Designing a minibinder against a Methanosarcinales exosome protein

The target is an exosome protein from Methanosarcinales, possibly a single domain of it: MIHYIHLRTIAQATEDPEKVRSALKLLLPPPGQLAKKDSITVHETVTTGYHGNSIIVMEAELKKNKDCQYVVDRITEHLGPAGISQLAAELPQRVDDDCTLYIRFNKQEAYLGKLMTTTKSDSILVRIKIKAYPARADKAIQVALSLLGEGD

The starting minibinder: NEEEKKKFIKIIQKRAKRFGGSSKFSKRFRKKIQELMQLVKSGSEENEEEVKKLIKKIRKALDKMKSKEFSNELVEEIFDFIELIRIYFRDV

Predicted structure:
Amino acid sequence: MIHYIHLRTIAQATEDPEKVRSALKLLLPPPGQLAKKDSITVHETVTTGYHGNSIIVMEAELKKNKDCQYVVDRITEHLGPAGISQLAAELPQRVDDDCTLYIRFNKQEAYLGKLMTTTKSDSILVRIKIKAYPARADKAIQVALSLLGEGD
Amino acid sequence: NEEEKKKFIKIIQKRAKRFGGSSKFSKRFRKKIQELMQLVKSGSEENEEEVKKLIKKIRKALDKMKSKEFSNELVEEIFDFIELIRIYFRDV
């Protein structure tokens, strides 16, 4: 049901990179639960802003079904039934014409072990590329509903 | 370090490319995005205030798009692009 999941978060100059990394890892399969050894790609890009401000772009990409399902299960587990129902109602606003589902989570809450959706840019951006046939947004929404346990 | 600045500018440019090929955006809007990218890439201190002004205009237009029947997909793409630029200039 999923082609891949891409996660991105950014550690800005005022933040502890270890805390930001920990927040990202809340969504990821731990080493003992990977589909296979090194089945996920995690990398960091050290960059600098205009004023010399440190910017570390932290990304993860998951392509194996087991790893992608772990991320989805993590999200649904933390959202609970009410959060799942709300996310499902928002799918028309979150799924694009490329069959990509966008979800942003609060970084500070994720560091504290909680997944809470946010509209703020200072977030963990989750992009879920959905397998839909035909590859249309309406079909991708139906698949996303099924992933959330809300499908027919 | 200029090499690291170029790395982040490349990340911003990658987001901007999604607008150039889409018929969903007006020619005027695409010109505004190109204009903004040129200002960001120039590295001139004079351009920082112009970038902030242009970002304000785009965010105001983005709020209008949210209140109309524009796709939230387009809103998310623009939002991410603007916020990457804000991070680059440390404009909290």

All structures and binding effects here are computed, not measured, and may be mistaken.

Evaluated Glu4→Gln, Phe8→Ile and Glu83→Leu together on the starting design. This binder is predicted to bind far more weakly. In the starting design, Glu4 in the first helix hydrogen-bonds to target Thr48, Phe8 rests against target Thr47, Ile55 and Val57, and Glu83 in the fourth helix hydrogen-bonds to target Ser121. The variant has no reliable placement on the target. Isoleucine offers less surface than the ring, and leucine's side chain cannot hydrogen-bond, but the loss cannot be assigned to any one replacement. The starting design remains the working design.

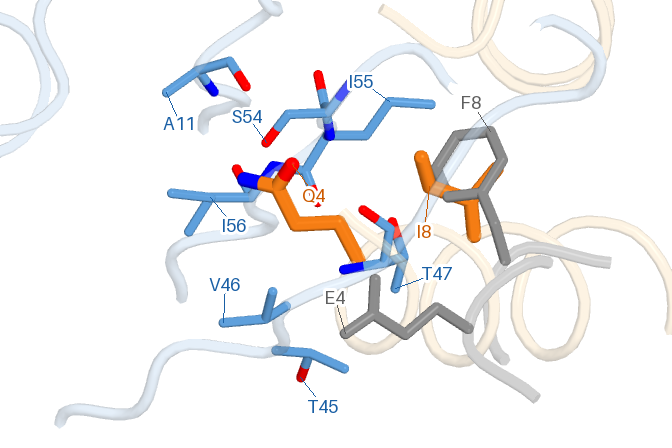
Glu4→Gln and Phe8→Ile laid onto the earlier pose near target Thr45, Val46, Thr47 and Ile55, with old side chains in gray, new ones in orange and target residues in blue. These views use one predicted model apiece and draw its polar contacts as dashes; the text follows the consensus of the predictions, so the two can differ.

Under the Ile11→Trp, Glu45→Pro and Glu48→Gln variant, interaction with the target is predicted to be strongly disfavoured. Ile11, in the first helix, touches target Val57, whereas the tryptophan finds no lasting partner. In the third helix, the backbone hydrogen bond from position 45 to target Tyr50 dwindles to a glancing contact, although Gln48 keeps the bond to target His51 and also meets Tyr50. The binder shifts, and its Glu4 and Lys5 lose contacts with target Thr48 and Gly49. A bulky ring or proline's missing backbone NH could be responsible. None of the three is kept.

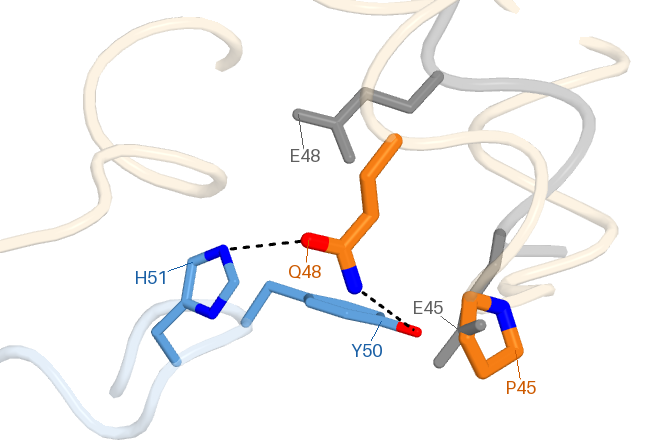
Glu48→Gln and Glu45→Pro beside target Tyr50 and His51.

Taken alone, the Phe70→Asn variant may well bind about as tightly as the working design, according to the prediction. The phenylalanine sits in a binder loop with no stable target contact. Asparagine hydrogen-bonds to the backbone of target Pro92 and lies against target Gln93. However, the pose moves, and binder Glu4 loses its backbone hydrogen bond to target Thr48. Gains at one end of the interface seem to offset losses at the other, and the working design is unchanged.

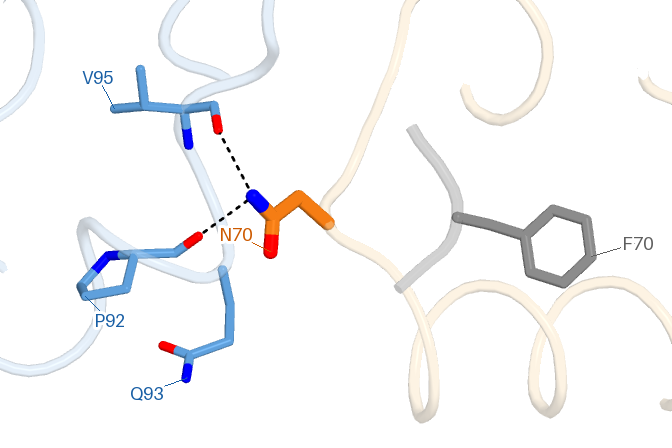
Phe70→Asn near target Pro92, Gln93 and Val95, with the old binder laid onto the new pose.

Evaluated Glu4→Phe, Lys5→Tyr and Arg90→Thr. Predicted binding is much weaker than for the working design. Binder Glu4 and Lys5 normally cover the target stretch from Val46 to Tyr50, hydrogen-bonding to Thr48 and to the Tyr50 backbone, while Arg90 in the C-terminal loop leans on target Asn53. The variant settles into no dependable pose. Rigid rings may be poor substitutes for flexible polar side chains here, though the shortening at position 90 could also contribute. The set is dropped.

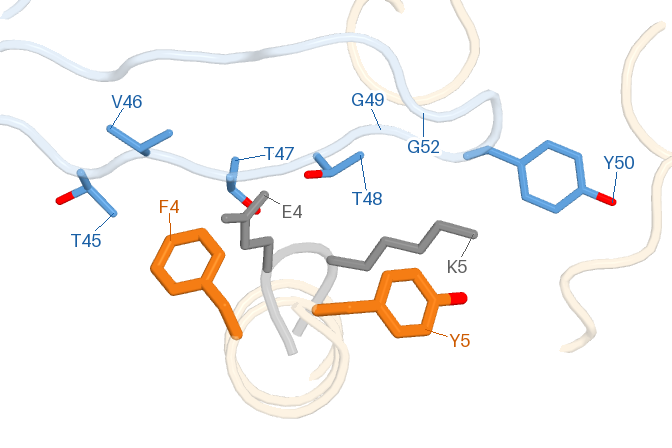
Glu4→Phe and Lys5→Tyr along the target segment from Thr45 to Tyr50.

Under the Phe8→Tyr variant, modelled interaction with the target is heavily disfavoured. Phenylalanine covers the largely nonpolar patch of target Thr47, Ile55 and Val57, and with tyrosine the complex cannot be placed with any certainty. The only addition is a hydroxyl, which suggests that the patch lacks either room or a hydrogen-bonding partner for it. Phe8 stays.

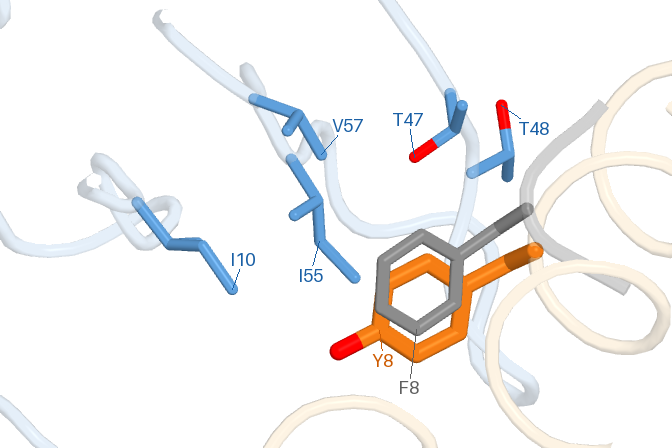
Phe8→Tyr among target Ile10, Thr47, Ile55 and Val57.

On its own, Lys5→Glu is expected to leave the binder holding the target far less tightly. The lysine runs along target Thr48, Gly49 and Tyr50 and donates a hydrogen bond to the Tyr50 backbone. Glutamate is shorter, oppositely charged and unable to donate that bond, and the variant has no well-defined binding mode. The lysine's reach and amino group probably both matter, and it is retained.

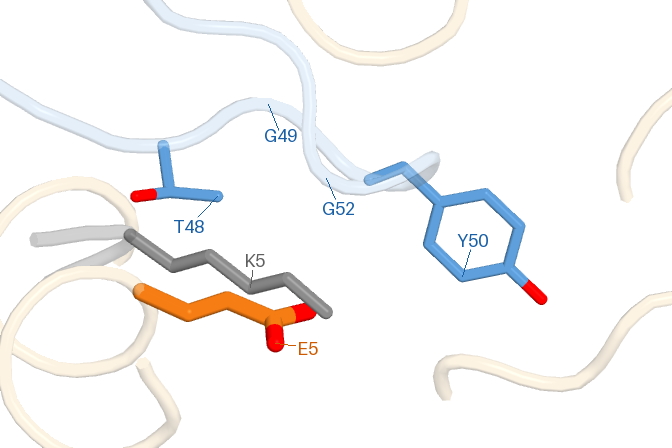
Lys5→Glu next to target Thr48, Gly49 and Tyr50.

Evaluated Glu73→Arg. This binder is predicted to bind more strongly than the working design. The glutamate, in the loop before the fourth helix, presses against target Asp96 and Asp97, with its negative charge close to that of Asp97. Arginine keeps contact with Asp96 without that repulsion. Elsewhere, binder Glu77 no longer crowds target Asp96, while binder Lys24 loses its salt bridge to Asp97. The arginine makes no salt bridge itself, so relief of repulsion is the likelier explanation. Arg73 enters the working design.

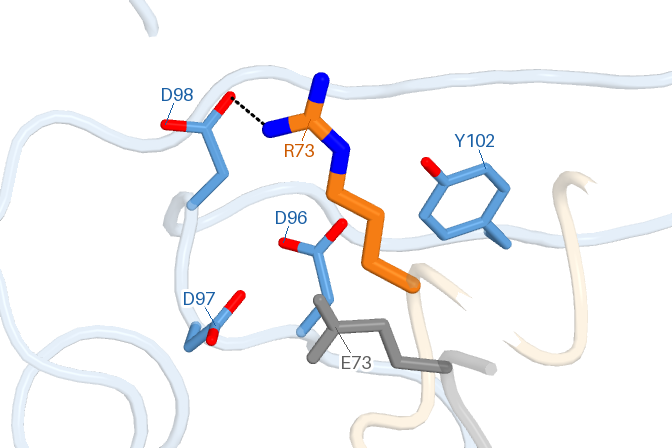
Glu73→Arg facing target Asp96, Asp97, Asp98 and Tyr102.

Under the Phe8→Trp variant, the computed interaction is sharply disfavoured. The phenylalanine's contacts with target Thr47, Ile55 and Val57 give way to a complex with no trustworthy arrangement. Tryptophan is still aromatic and mostly nonpolar, but it is larger and carries a ring NH. Together with the tyrosine result, this points to a snug site that tolerates little extra bulk or polarity. The replacement is discarded.

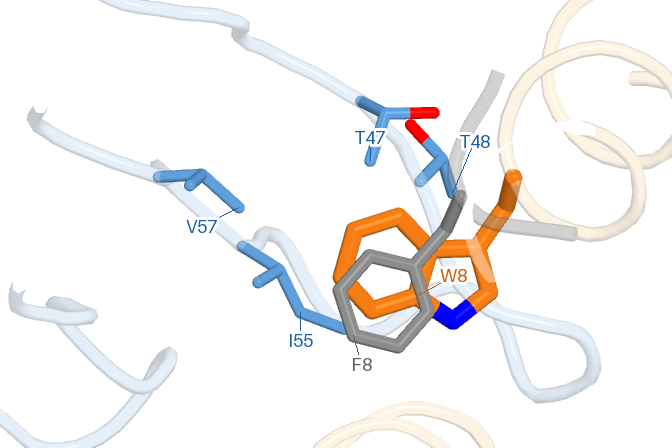
Phe8→Trp against target Thr47, Thr48, Ile55 and Val57.

Taken together, Phe8→Trp, Glu76→Leu and Arg90→Ala may well bind far less tightly than the working design in the model. Besides altering the ring at position 8, they remove the salt bridge from binder Glu76 to target Arg104 and the side chain with which binder Arg90 reaches target His51 and Asn53. No convincing pose emerges. Trp8 alone does as much, so this design says little about the other two replacements. None is carried forward.

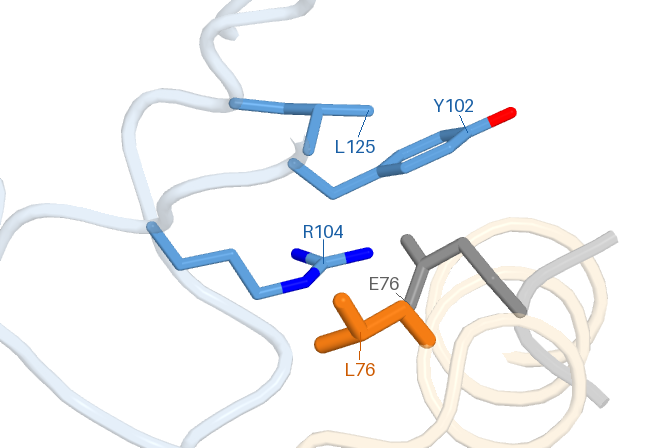
Glu76→Leu near target Tyr102, Arg104 and Leu125.

Evaluated Leu84→Gly. This binder is expected to bind much more weakly than the working design. Leu84, in the fourth helix, only grazes target Arg8 and Ile10, yet the glycine variant has no reliable pose. Such light contacts do not explain the result. Glycine forms helices poorly and leaves a gap where the leucine was, so it may unsettle the helix that presents binder Asp80, Glu83 and Ile87. Leu84 is kept.

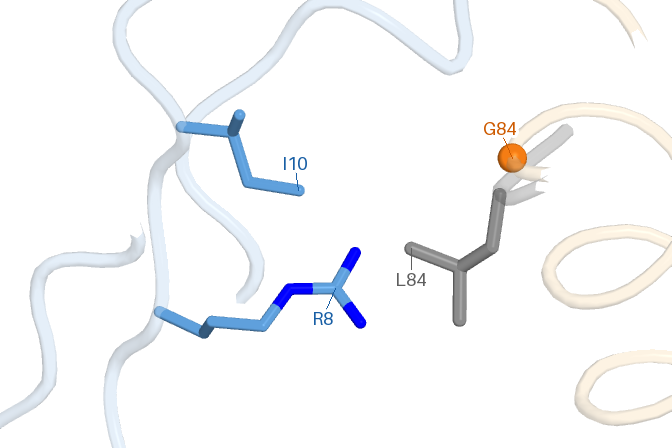
Leu84→Gly laid onto the earlier pose, near target Arg8 and Ile10.

Under the Leu74→His variant, interaction with the target is predicted to be favoured. The leucine has no persistent target contact from its loop position. Histidine hydrogen-bonds to target Asp96 and sits against Asp97 and Asp98. A polar ring that can donate a hydrogen bond plausibly suits this acidic loop better than a hydrocarbon does. Binder Arg15 and Arg18 also lose close approaches to target Arg8 and Arg127, respectively, which may help. His74 joins Arg73 in the working design.

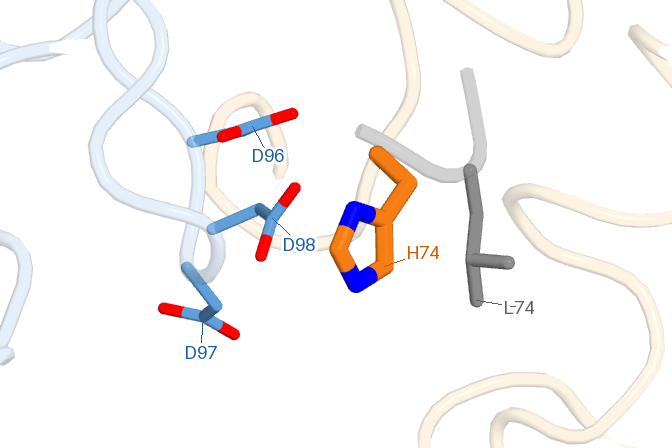
Leu74→His beside target Asp96, Asp97 and Asp98.

As a set, Phe70→Asn, Asp91→His and Val92→Pro may well bind more tightly than the working design, going by the prediction. None of the old residues holds a steady contact with the target. At the binder's C-terminus, His91 now rests on target His51, and Pro92 meets target His51 and Asn53. Binder Arg90 gains a hydrogen bond to target Gln12, and binder Lys7 reaches target Thr45. Asn70 finds no regular partner this time and made little difference alone in an earlier background. The tail is therefore the likelier source of the gain, though no replacement is isolated. All three are carried forward.

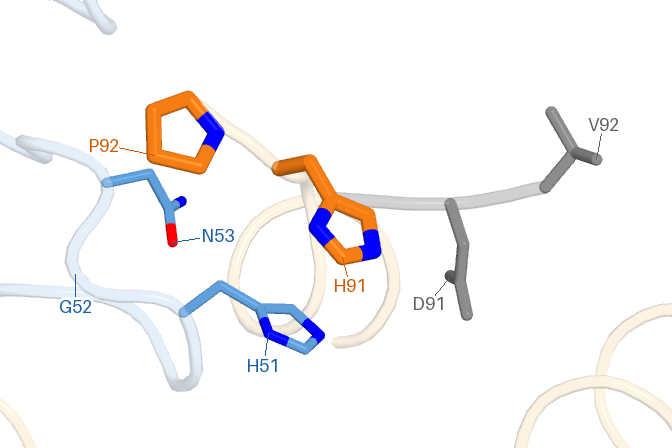
Val92→Pro and Asp91→His near target His51, Gly52 and Asn53, with the old binder laid onto the new pose.

Evaluated Arg73→Gln. This binder is predicted to bind about as strongly as the working design. By this stage the arginine only brushes target Asp97, whereas glutamine lies against both Asp96 and Asp97. A neutral side chain serving as well as a positive one supports the idea that the earlier gain came from removing the glutamate's charge. The working design keeps Arg73.

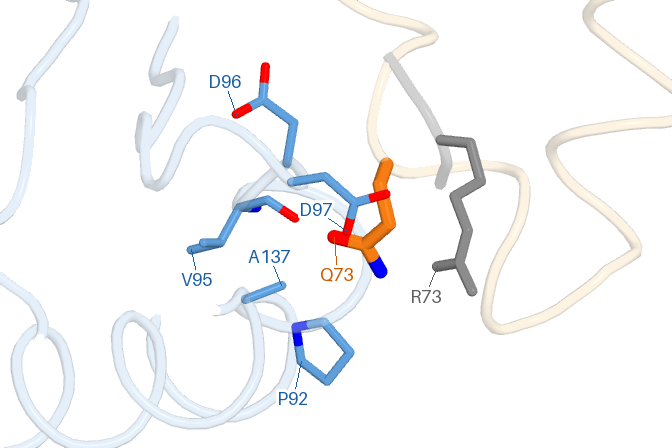
Arg73→Gln near target Val95, Asp96 and Asp97.

Under the Glu76→Leu variant, modelled interaction with the target is disfavoured. The glutamate, in the fourth helix, touches target Tyr102 and forms a salt bridge with target Arg104. Leucine keeps the Tyr102 contact and adds one with target Arg94, but cannot pair with Arg104. A regained salt bridge between binder Lys24 and target Asp97 does not appear to compensate. The charge at position 76 seems worth more than the extra nonpolar contact, and Glu76 stays.

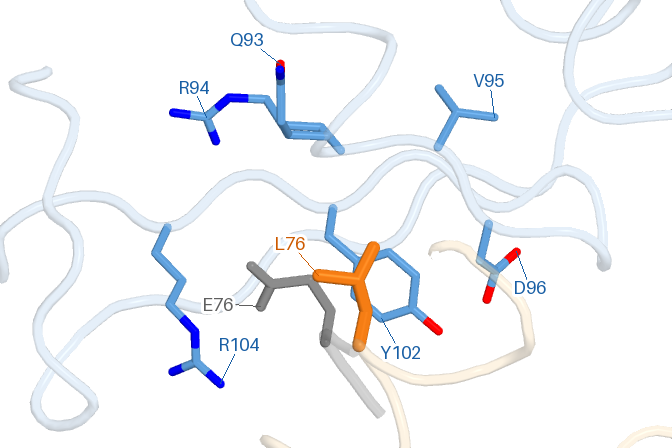
Glu76→Leu among target Arg94, Tyr102 and Arg104.

Taken alone, the Pro92→Gln variant is predicted to bind about as tightly as the working design. The binder's terminal proline sits against target His51 and Asn53. Glutamine retains the Asn53 contact and trades His51 for a hydrogen bond to the backbone of target Gly52. This turn of the target apparently accepts either a compact ring or a polar side chain. The proline is retained.

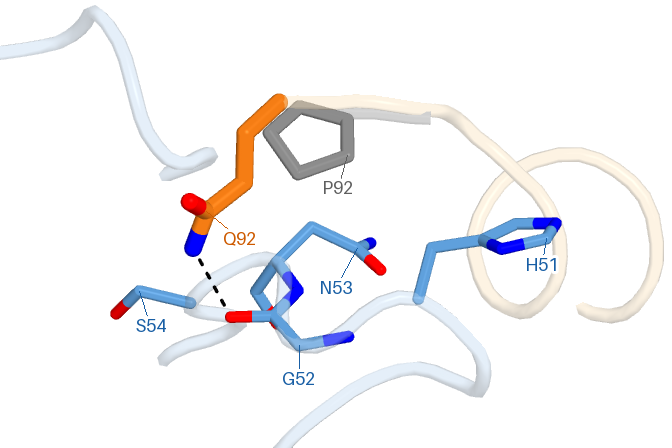
Pro92→Gln beside target His51, Gly52 and Asn53.

The best design overall carries Phe70→Asn, Glu73→Arg, Leu74→His, Asp91→His and Val92→Pro. It is predicted to bind far better than the starting design, with a confidently modelled interface.

Its sequence: NEEEKKKFIKIIQKRAKRFGGSSKFSKRFRKKIQELMQLVKSGSEENEEEVKKLIKKIRKALDKMKSKENSNRHVEEIFDFIELIRIYFRHP

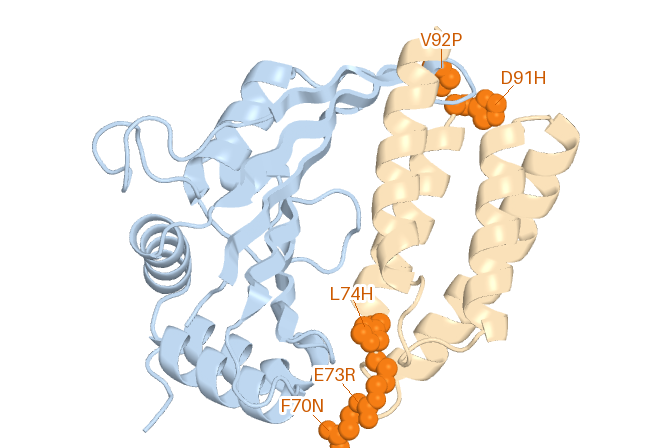
The whole final complex, with the target in pale blue, the binder in pale orange and the side chains that differ from the start as orange spheres.

The predictions favour a binder that preserves its first-helix contacts. Position 8 wants phenylalanine over target Thr47, Ile55 and Val57, and position 5 wants a long hydrogen-bond donor such as lysine for the target Tyr50 backbone. Binder Glu4 and Ile11 complete this face, though neither was tested alone.

In the fourth helix, the predictions favour Glu76 opposite target Arg104 and leucine over glycine at position 84. The final model also pairs binder Asp80 with target Arg8, Arg104 and Arg127, binder Glu83 with target Ser121, and binder Ile87 to Phe89 with the target surface around Tyr50 and Ile55.

The predicted gains come from the binder's loops. Facing target Asp96 to Asp98, position 73 is best positive or neutral and polar, and position 74 benefits from histidine. A tail that reaches target His51 and Asn53 also appears useful, with His91 followed by proline or glutamine. The replacements to avoid are larger or more polar rings at position 8, acids at 5 or 73, loss of the acid at 76, and glycine at 84.